Target, the sulfur carrier protein ThiS: MESQPEHTVWVNGTATSSGPGMSVAELVREMSDRQTGIAVAVNQSVLTRDEWAATILTAGDRVEIVGAVQGG

Starting antibody Fv: VH: EVHLVESGGALVKPGGSLKLSCAASGFTFSDYWMSWVRQTPDKRLEWVATIQSVLGATYYPDSVKGQFTISRDNAKNTLYLQMSSLKSEDTAMYYCSIIDGPGIAYWGQGTSVTVSS VL: DVLMTQTPLSLPVSLGDQASISCKSSQSRPSPRTIILVEWYLQKPGQSPKLLVYKTSDRASGVPDRFSGSGSGTDFTLKISRVEAEDLGTYYCFQDINNRLAFGGGTKLEIK

Predicted complex (target, then binder):
Amino acid sequence: MESQPEHTVWVNGTATSSGPGMSVAELVREMSDRQTGIAVAVNQSVLTRDEWAATILTAGDRVEIVGAVQGG
Amino acid sequence: EVHLVESGGALVKPGGSLKLSCAASGFTFSDYWMSWVRQTPDKRLEWVATIQSVLGATYYPDSVKGQFTISRDNAKNTLYLQMSSLKSEDTAMYYCSIIDGPGIAYWGQGTSVTVSS
Amino acid sequence: DVLMTQTPLSLPVSLGDQASISCKSSQSRPSPRTIILVEWYLQKPGQSPKLLVYKTSDRASGVPDRFSGSGSGTDFTLKISRVEAEDLGTYYCFQDINNRLAFGGGTKLEIK
Repeated sequence: MESQPEHTVWVNGTATSSGPGMSVAELVREMSDRQTGIAVAVNQSVLTRDEWAATILTAGDRVEIVGAVQGG
Repeated sequence: EVHLVESGGALVKPGGSLKLSCAASGFTFSDYWMSWVRQTPDKRLEWVATIQSVLGATYYPDSVKGQFTISRDNAKNTLYLQMSSLKSEDTAMYYCSIIDGPGIAYWGQGTSVTVSS
Repeated sequence: DVLMTQTPLSLPVSLGDQASISCKSSQSRPSPRTIILVEWYLQKPGQSPKLLVYKTSDRASGVPDRFSGSGSGTDFTLKISRVEAEDLGTYYCFQDINNRLAFGGGTKLEIK
């Protein structure tokens, strides 16, 4: 079995390298100190919080992340 | 075949407002980030707004933040740019554009905005 | 905002010459995972800009192999090995990092 190379994904429009098997949860942890008030979509699908750890990034994935929304 | 048709460009006085539209066809509009880019009379290209496809977050350069508002209607395949408090430096050809991966994959033909007394 | 400094502003050539256009970004890599890429656009007179090169070095469909892009970090180059009349126009480099879209100032490729 050949090892999989690192992938390029598009995080909020920016070319971003992801390691093999990197989850959306891991991506969010690297991009934000906060784990609440964050919305994520991958390839046109909005993810629930419970889906983040189970969703593995693959090459060419288009990820939208909107950080914590503060009313004040 | 991808088509982007901008409209709404006009001559306006300083301080005025204008809303640009971009009718899109030939692709699944709701799948793509969309952007407005303007070309000033000296031929420089300037980005002015971007909107996400799914979550709808918007982004602006500091030069137009608070002055321009990008929006989209996915049901109508239409992108909008609301411009207010227009200044002479906003005179430009305004292009609707499709973001695909690393950059702008397609540009419209443009609509001309002139801000003059 | 990111500043893209493009040189030269005007590039007069004879047909058949090699041409080289430089683009320097003010943006260093904002994080270890960020992949810095540059796109190049050609705008012929009376037309909208068209994608020429993406991902720094990949030619768009229909673009001849006399065009080559290269670079890394903050320094990027577009080369034309033998200029033809259809190549005349204005070239722009472009970068999108963290939703900050930036264009170079343009290089007008024209006949001496």

The prefixes H: and L: mark the antibody's heavy and light chains, each numbered sequentially rather than by an antibody scheme. Residues without a prefix belong to the target. Every structure and binding effect described here is computed, and none is measured.

The site lies mostly on the target's strands and adjoining loops. CDR-H2 covers Ala39 to Ala41, Gln44, Glu64 and Val66, while CDR-H3 reaches Trp10 and Arg62. The light chain follows the stretch from Trp10 to Ser17 and extends to Glu30 on a helix. Each trial is compared with the reference, the best design so far, which is initially the starting Fv.

Trial 1 combines H:Asp31 to Ile in CDR-H1 with H:Val54 to Leu in CDR-H2, and is predicted to bind worse. Position H:31 still touches Gln44 but loses its backbone hydrogen bond to it. The longer H:Leu54 reaches Val46 while giving up packing against Ala41 and Glu64. Either loss could be responsible, and neither replacement is kept.

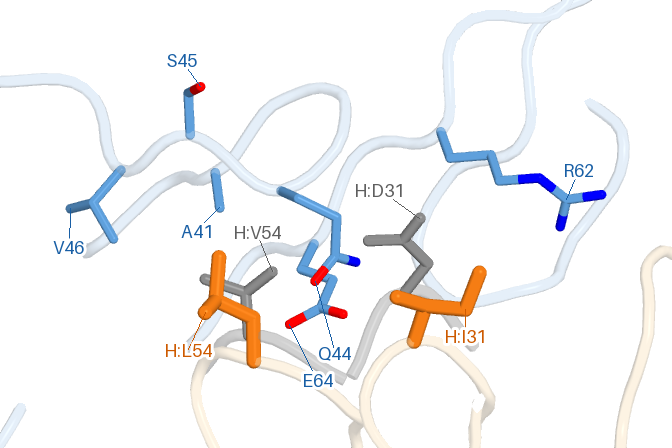
H:Val54 to Leu and H:Asp31 to Ile near target Ala41, Gln44, Val46 and Glu64, with old side chains gray, new ones orange and target residues blue. Only one of the repeated predictions is pictured each time, with dashes for its possible hydrogen bonds; the description keeps to bonds found in a majority of the models.

Trial 2, L:Thr34 to Val in CDR-L1, leaves predicted binding about the same. Threonine only grazes Thr14 and Ala15, whereas the similarly shaped valine rests against Thr14. Exchanging a hydroxyl for a methyl seems to matter little here, and the reference stands.

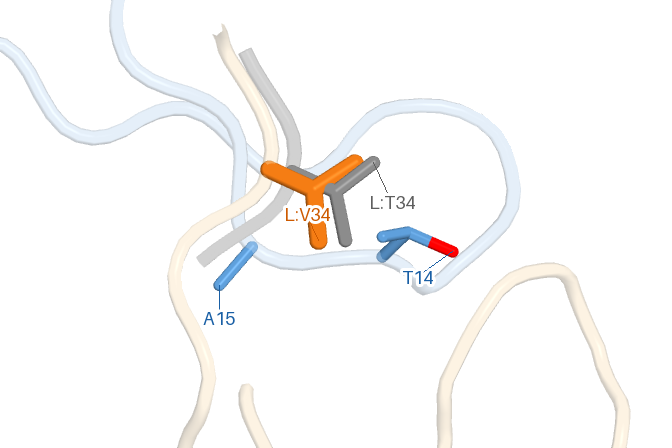
L:Thr34 to Val beside target Thr14 and Ala15.

Trial 3 pairs H:Leu55 to Val in CDR-H2 with L:Ile97 to Ser in CDR-L3. The predicted effect is strongly negative. The variant cannot be placed reliably on the target, so its contacts are unknown. In the reference, H:Leu55 lies against Ala39, Val40, Ala41, Glu64 and Val66, while L:Ile97 merely brushes Thr14. Shortening the leucine is therefore the likelier cause, though the pair does not isolate it. Both are dropped.

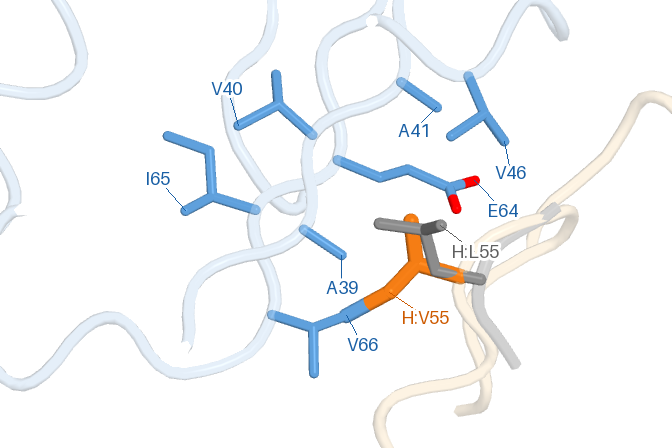
H:Leu55 to Val by target Ala39, Val40, Ala41, Glu64 and Val66.

In trial 4, H:Gly101 to Asn in CDR-H3 outperforms the reference in silico. Glycine, with no side chain, makes only glancing contact with Trp10 and Gly13. Asparagine packs against Trp10, joining H:Pro102, L:Leu37 and L:Lys55 around it. Fuller coverage of this large aromatic side chain plausibly explains the gain, and the variant becomes the reference.

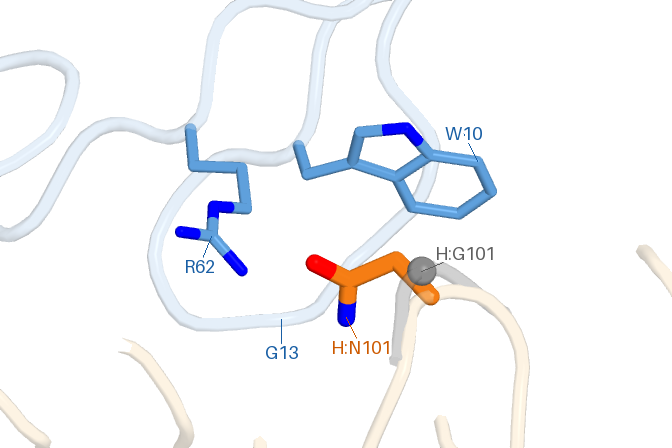
H:Gly101 to Asn with target Trp10, Gly13 and Arg62.

Trial 5 makes H:Gly56 to Ser in CDR-H2 and L:Leu37 to Ile in CDR-L1, and it underperforms in silico. Position H:56 still only skims Glu64, and L:37 still packs against Trp10 and Ala15, so the contacts offer no explanation. The loop may need glycine's flexibility, or isoleucine's branching may fit less well. The reference is unchanged.

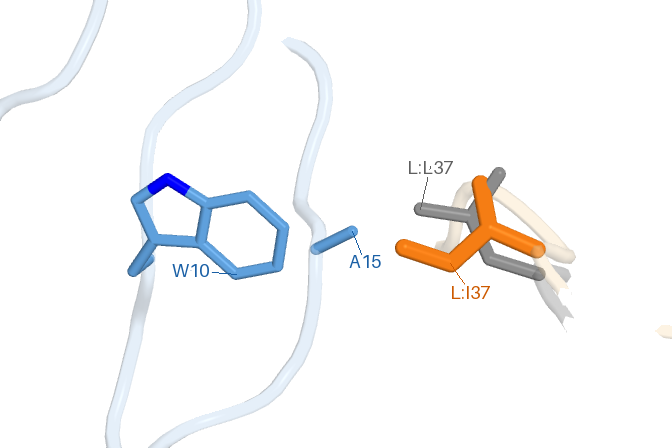
L:Leu37 to Ile against target Trp10 and Ala15.

Trial 6 changes H:Tyr59 to Leu in CDR-H2, with essentially no predicted effect. The tyrosine has only a slight contact with Asn12, and leucine has no steady contact at all. Elsewhere, H:Leu55 picks up Val46 and L:Asn98 loses its backbone hydrogen bond to Thr14. The position appears peripheral, and tyrosine stays.

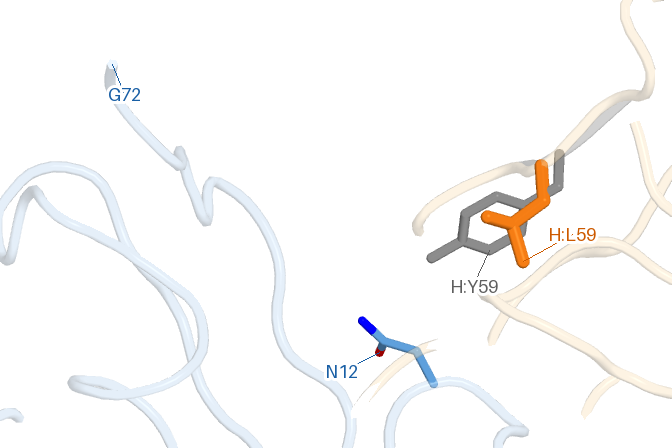
H:Tyr59 to Leu with target Asn12 and Gly72.

Trial 7, H:Leu55 to Ile together with L:Thr34 to Ala, is predicted to bind worse. Isoleucine keeps the leucine's packing partners and its backbone hydrogen bond to Glu64, and L:Ala34 remains marginal. The light chain gains hydrogen bonds to Asn12 and Thr14, while L:Ile35 loses touch with Thr16. These shifts do not clearly explain the decline. Isoleucine, which branches next to the backbone as valine does, may fit less snugly, but the alanine could also contribute. Neither is retained.

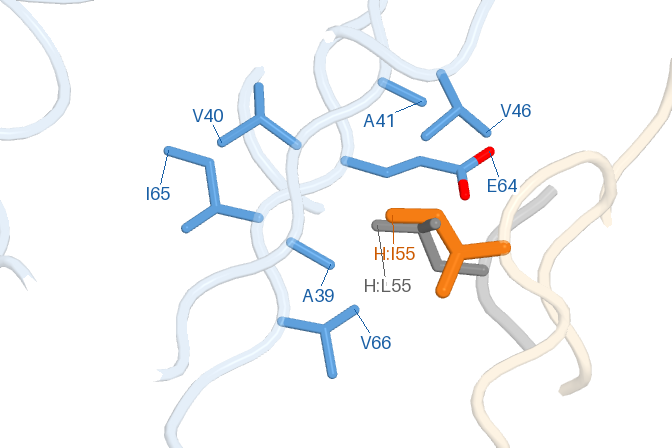
H:Leu55 to Ile by target Ala39, Ala41, Glu64 and Val66.

Trial 8 tests H:Leu55 to Asn alone, and the variant is predicted to bind far worse. No dependable arrangement of the complex emerges. Asparagine is close to leucine in shape but ends in a polar amide, which is costly to bury among alanines and valines. This suggests that the patch needs hydrophobic character as well as a suitable size. Leucine remains.

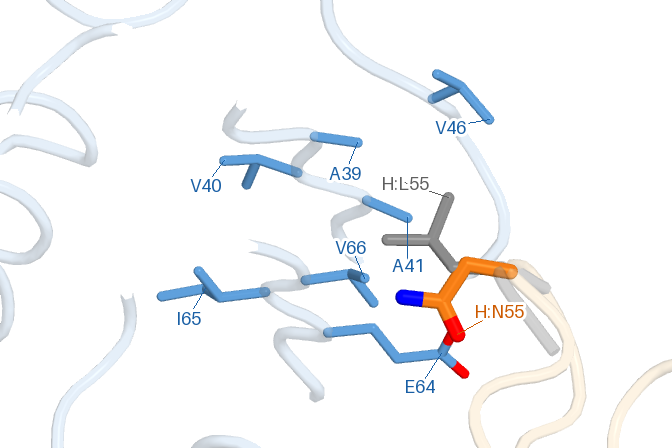
H:Leu55 to Asn, laid onto the reference pose, near target Ala39, Val40, Ala41 and Val66.

Trial 9 brings together H:Ser53 to Ala and H:Leu55 to Phe in CDR-H2, and L:Asp96 to Gln in CDR-L3. The predicted effect is positive. H:Ala53 gives up the serine's side-chain hydrogen bond to Glu64 but keeps the backbone one. H:Phe55 covers the leucine's patch and extends to Val46. L:Gln96 packs against Gly13, which the aspartate hardly reaches, while L:Arg33 loses contact with Thr16. Added packing or the removal of a charge may help, but no single replacement can be credited. All three enter the reference.

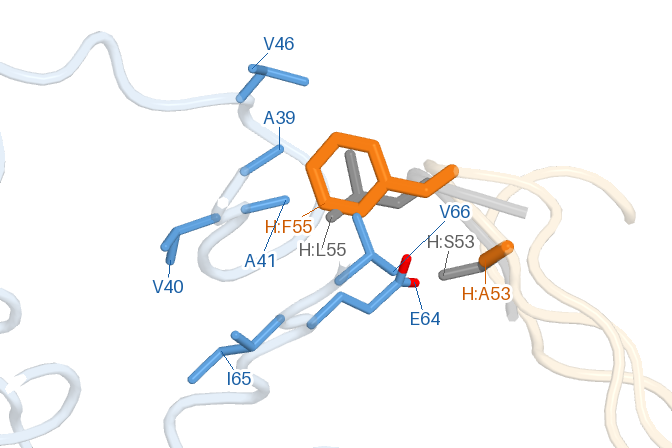
H:Leu55 to Phe and H:Ser53 to Ala with target Ala41, Val46, Glu64 and Val66.

With H:Gln52 to Asn in CDR-H2 and L:Arg33 to Tyr in CDR-L1, trial 10 underperforms in silico. The shorter H:Asn52 hydrogen bonds to Glu64 instead of Asn12. L:Tyr33 keeps the backbone pairing with Ser17 and still touches Glu30, but loses the salt bridge to Glu30, the other hydrogen bonds to Ser17 and the packing against Met22. Small gains at Gln44 and Asn12 elsewhere do not appear to compensate. The arginine's loss is a plausible cause, though H:Asn52 may share the blame. Both are discarded.

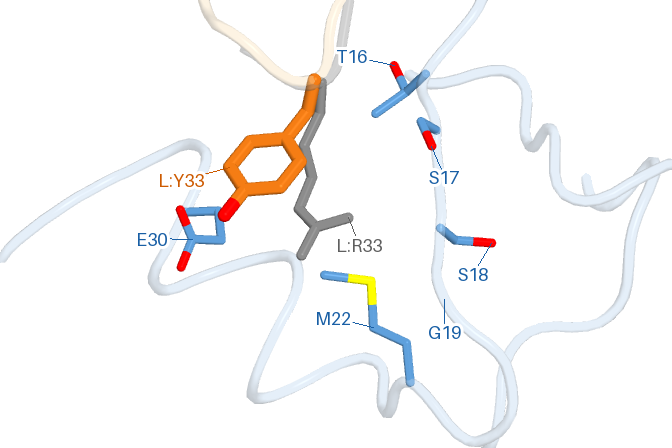
L:Arg33 to Tyr near target Ser17, Met22 and Glu30.

Trial 11 changes H:Trp33 to Glu in CDR-H1, and this variant is predicted to bind better. Tryptophan packs against Asn12 and Glu64 and hydrogen bonds to the latter, whereas glutamate makes no lasting target contact. Hydrogen bonds appear elsewhere, from H:Asp31 to Gln44, L:Asn98 to Thr14 and L:Asn99 to Asn12. The local contacts do not explain the gain, but removing the bulky ring may let neighbouring loops settle more favorably. H:Glu33 is carried forward.

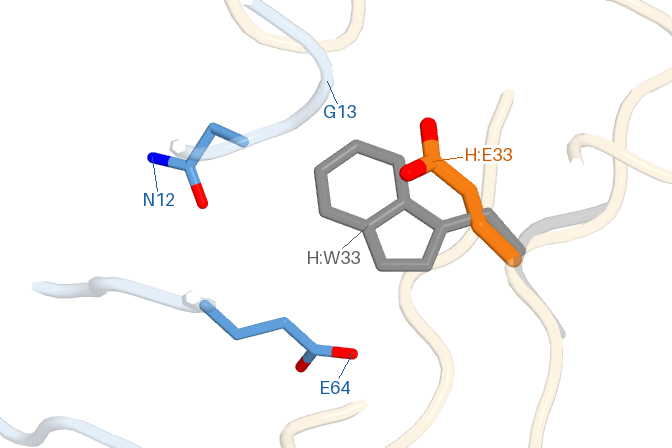
H:Trp33 to Glu with target Asn12, Gly13 and Glu64.

For trial 12, L:Ile97 to Thr, the predicted effect is neutral. Isoleucine grazes Thr14, and threonine grazes both Asn12 and Thr14. A side chain so lightly engaged can apparently become more polar without consequence. The reference keeps isoleucine.

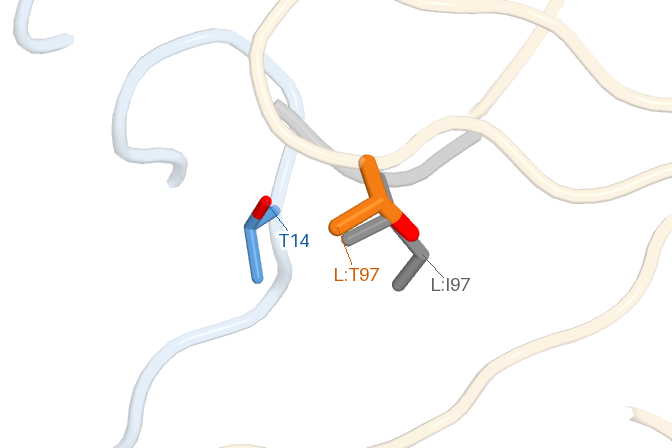
L:Ile97 to Thr beside target Thr14.

Trial 13 combines H:Phe55 to Leu with L:Gln96 to Met, and outperforms the reference in silico. The restored leucine holds all of phenylalanine's partners, including Val46, and H:Ala57 gains packing against Val66. Methionine, like glutamine, rests on Gly13, where a nonpolar side chain may be easier to bury. The two contributions cannot be separated, although an aromatic ring is evidently not required at H:55. This becomes the reference.

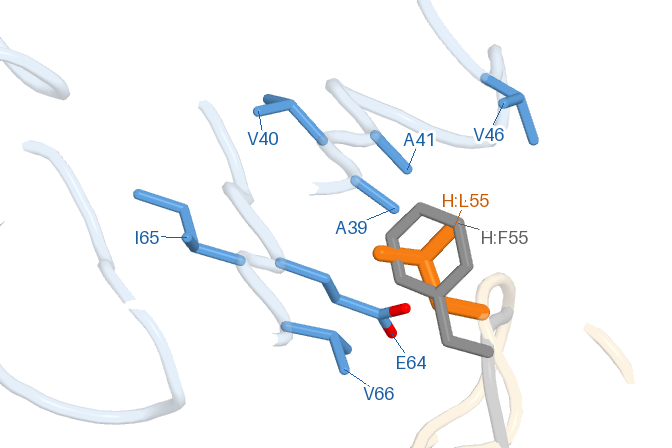
H:Phe55 to Leu among target Ala39, Ala41, Val46 and Val66.

In trial 14, H:Leu55 to Ala has a large negative predicted effect. Alanine preserves the backbone hydrogen bond to Glu64, but its packing shrinks to Val66 alone, and H:Val54 also loses its packing against Glu64. A methyl group seems too small to cover the patch, and the backbone bond cannot make up for it. The leucine is kept.

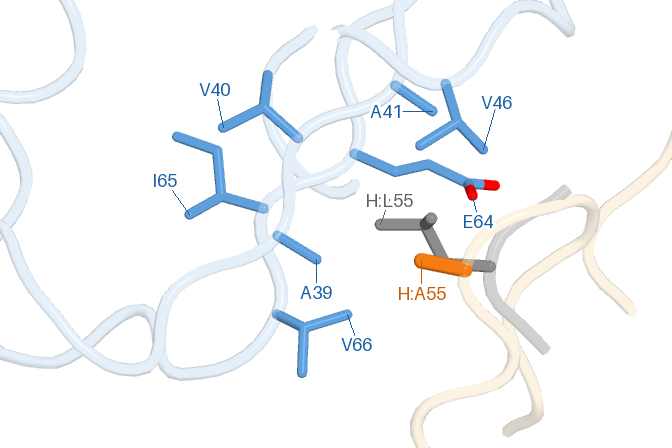
H:Leu55 to Ala by target Ala39, Ala41, Val46 and Val66.

Trial 15 makes H:Leu55 to Lys and H:Gly56 to Pro, and is predicted to bind far worse. The model finds no trustworthy pose. Lysine would bring a charge to a largely nonpolar patch, and proline would restrict the backbone right beside the hydrogen bonds to Glu64. Either could disrupt the loop's fit, and neither is adopted.

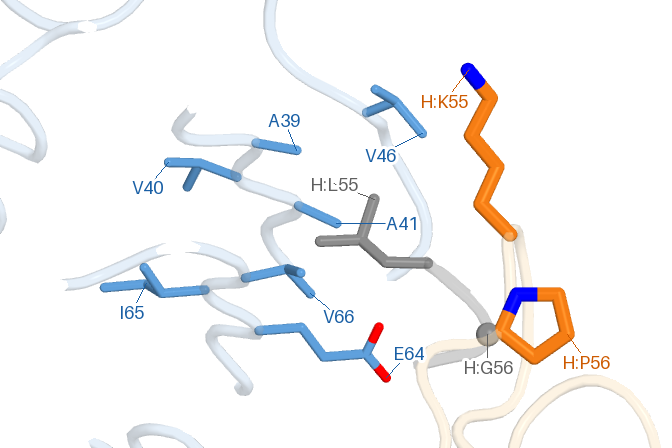
H:Leu55 to Lys and H:Gly56 to Pro, laid onto the reference pose, near target Ala41, Glu64 and Val66.

The best design overall is the one from trial 13, which has a confidently modelled interface and is predicted to bind far better than the start. Its net replacements are H:Trp33 to Glu, H:Ser53 to Ala, H:Gly101 to Asn and L:Asp96 to Met.

Its sequence: VH: EVHLVESGGALVKPGGSLKLSCAASGFTFSDYEMSWVRQTPDKRLEWVATIQAVLGATYYPDSVKGQFTISRDNAKNTLYLQMSSLKSEDTAMYYCSIIDNPGIAYWGQGTSVTVSS VL: DVLMTQTPLSLPVSLGDQASISCKSSQSRPSPRTIILVEWYLQKPGQSPKLLVYKTSDRASGVPDRFSGSGSGTDFTLKISRVEAEDLGTYYCFQMINNRLAFGGGTKLEIK

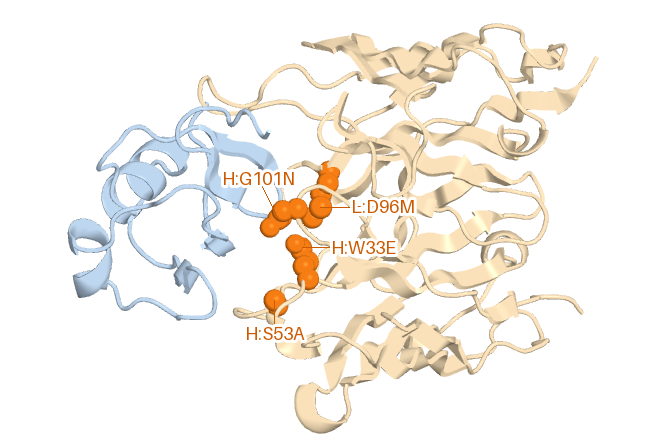
The final complex, with the target pale blue, the binder pale orange and side chains that differ from the start as orange spheres.

Above all, the predictions favor a sizeable hydrophobic side chain at H:55, over the target's Ala39, Val40, Ala41, Val46 and Val66. Leucine serves well, and phenylalanine is accommodated. Around it, the backbone of H:53 to H:55 hydrogen bonds to Glu64. The predictions also favor covering Trp10, with asparagine rather than glycine at H:101, and glutamate rather than tryptophan at H:33. Methionine at L:96 and alanine at H:53 belong to improved designs, though neither is tested alone.

The best model retains the salt bridges from L:Arg33 to Glu30 and H:Asp100 to Arg62, along with light-chain backbone pairing to Asn12, Ala15 and Ser17. Positions H:59, L:34 and L:97 tolerate the single replacements tried. The clearest things to avoid are small or polar residues at H:55. Paired trials also argue, less directly, against valine, isoleucine or lysine there, and against replacing H:Gly56 or L:Arg33.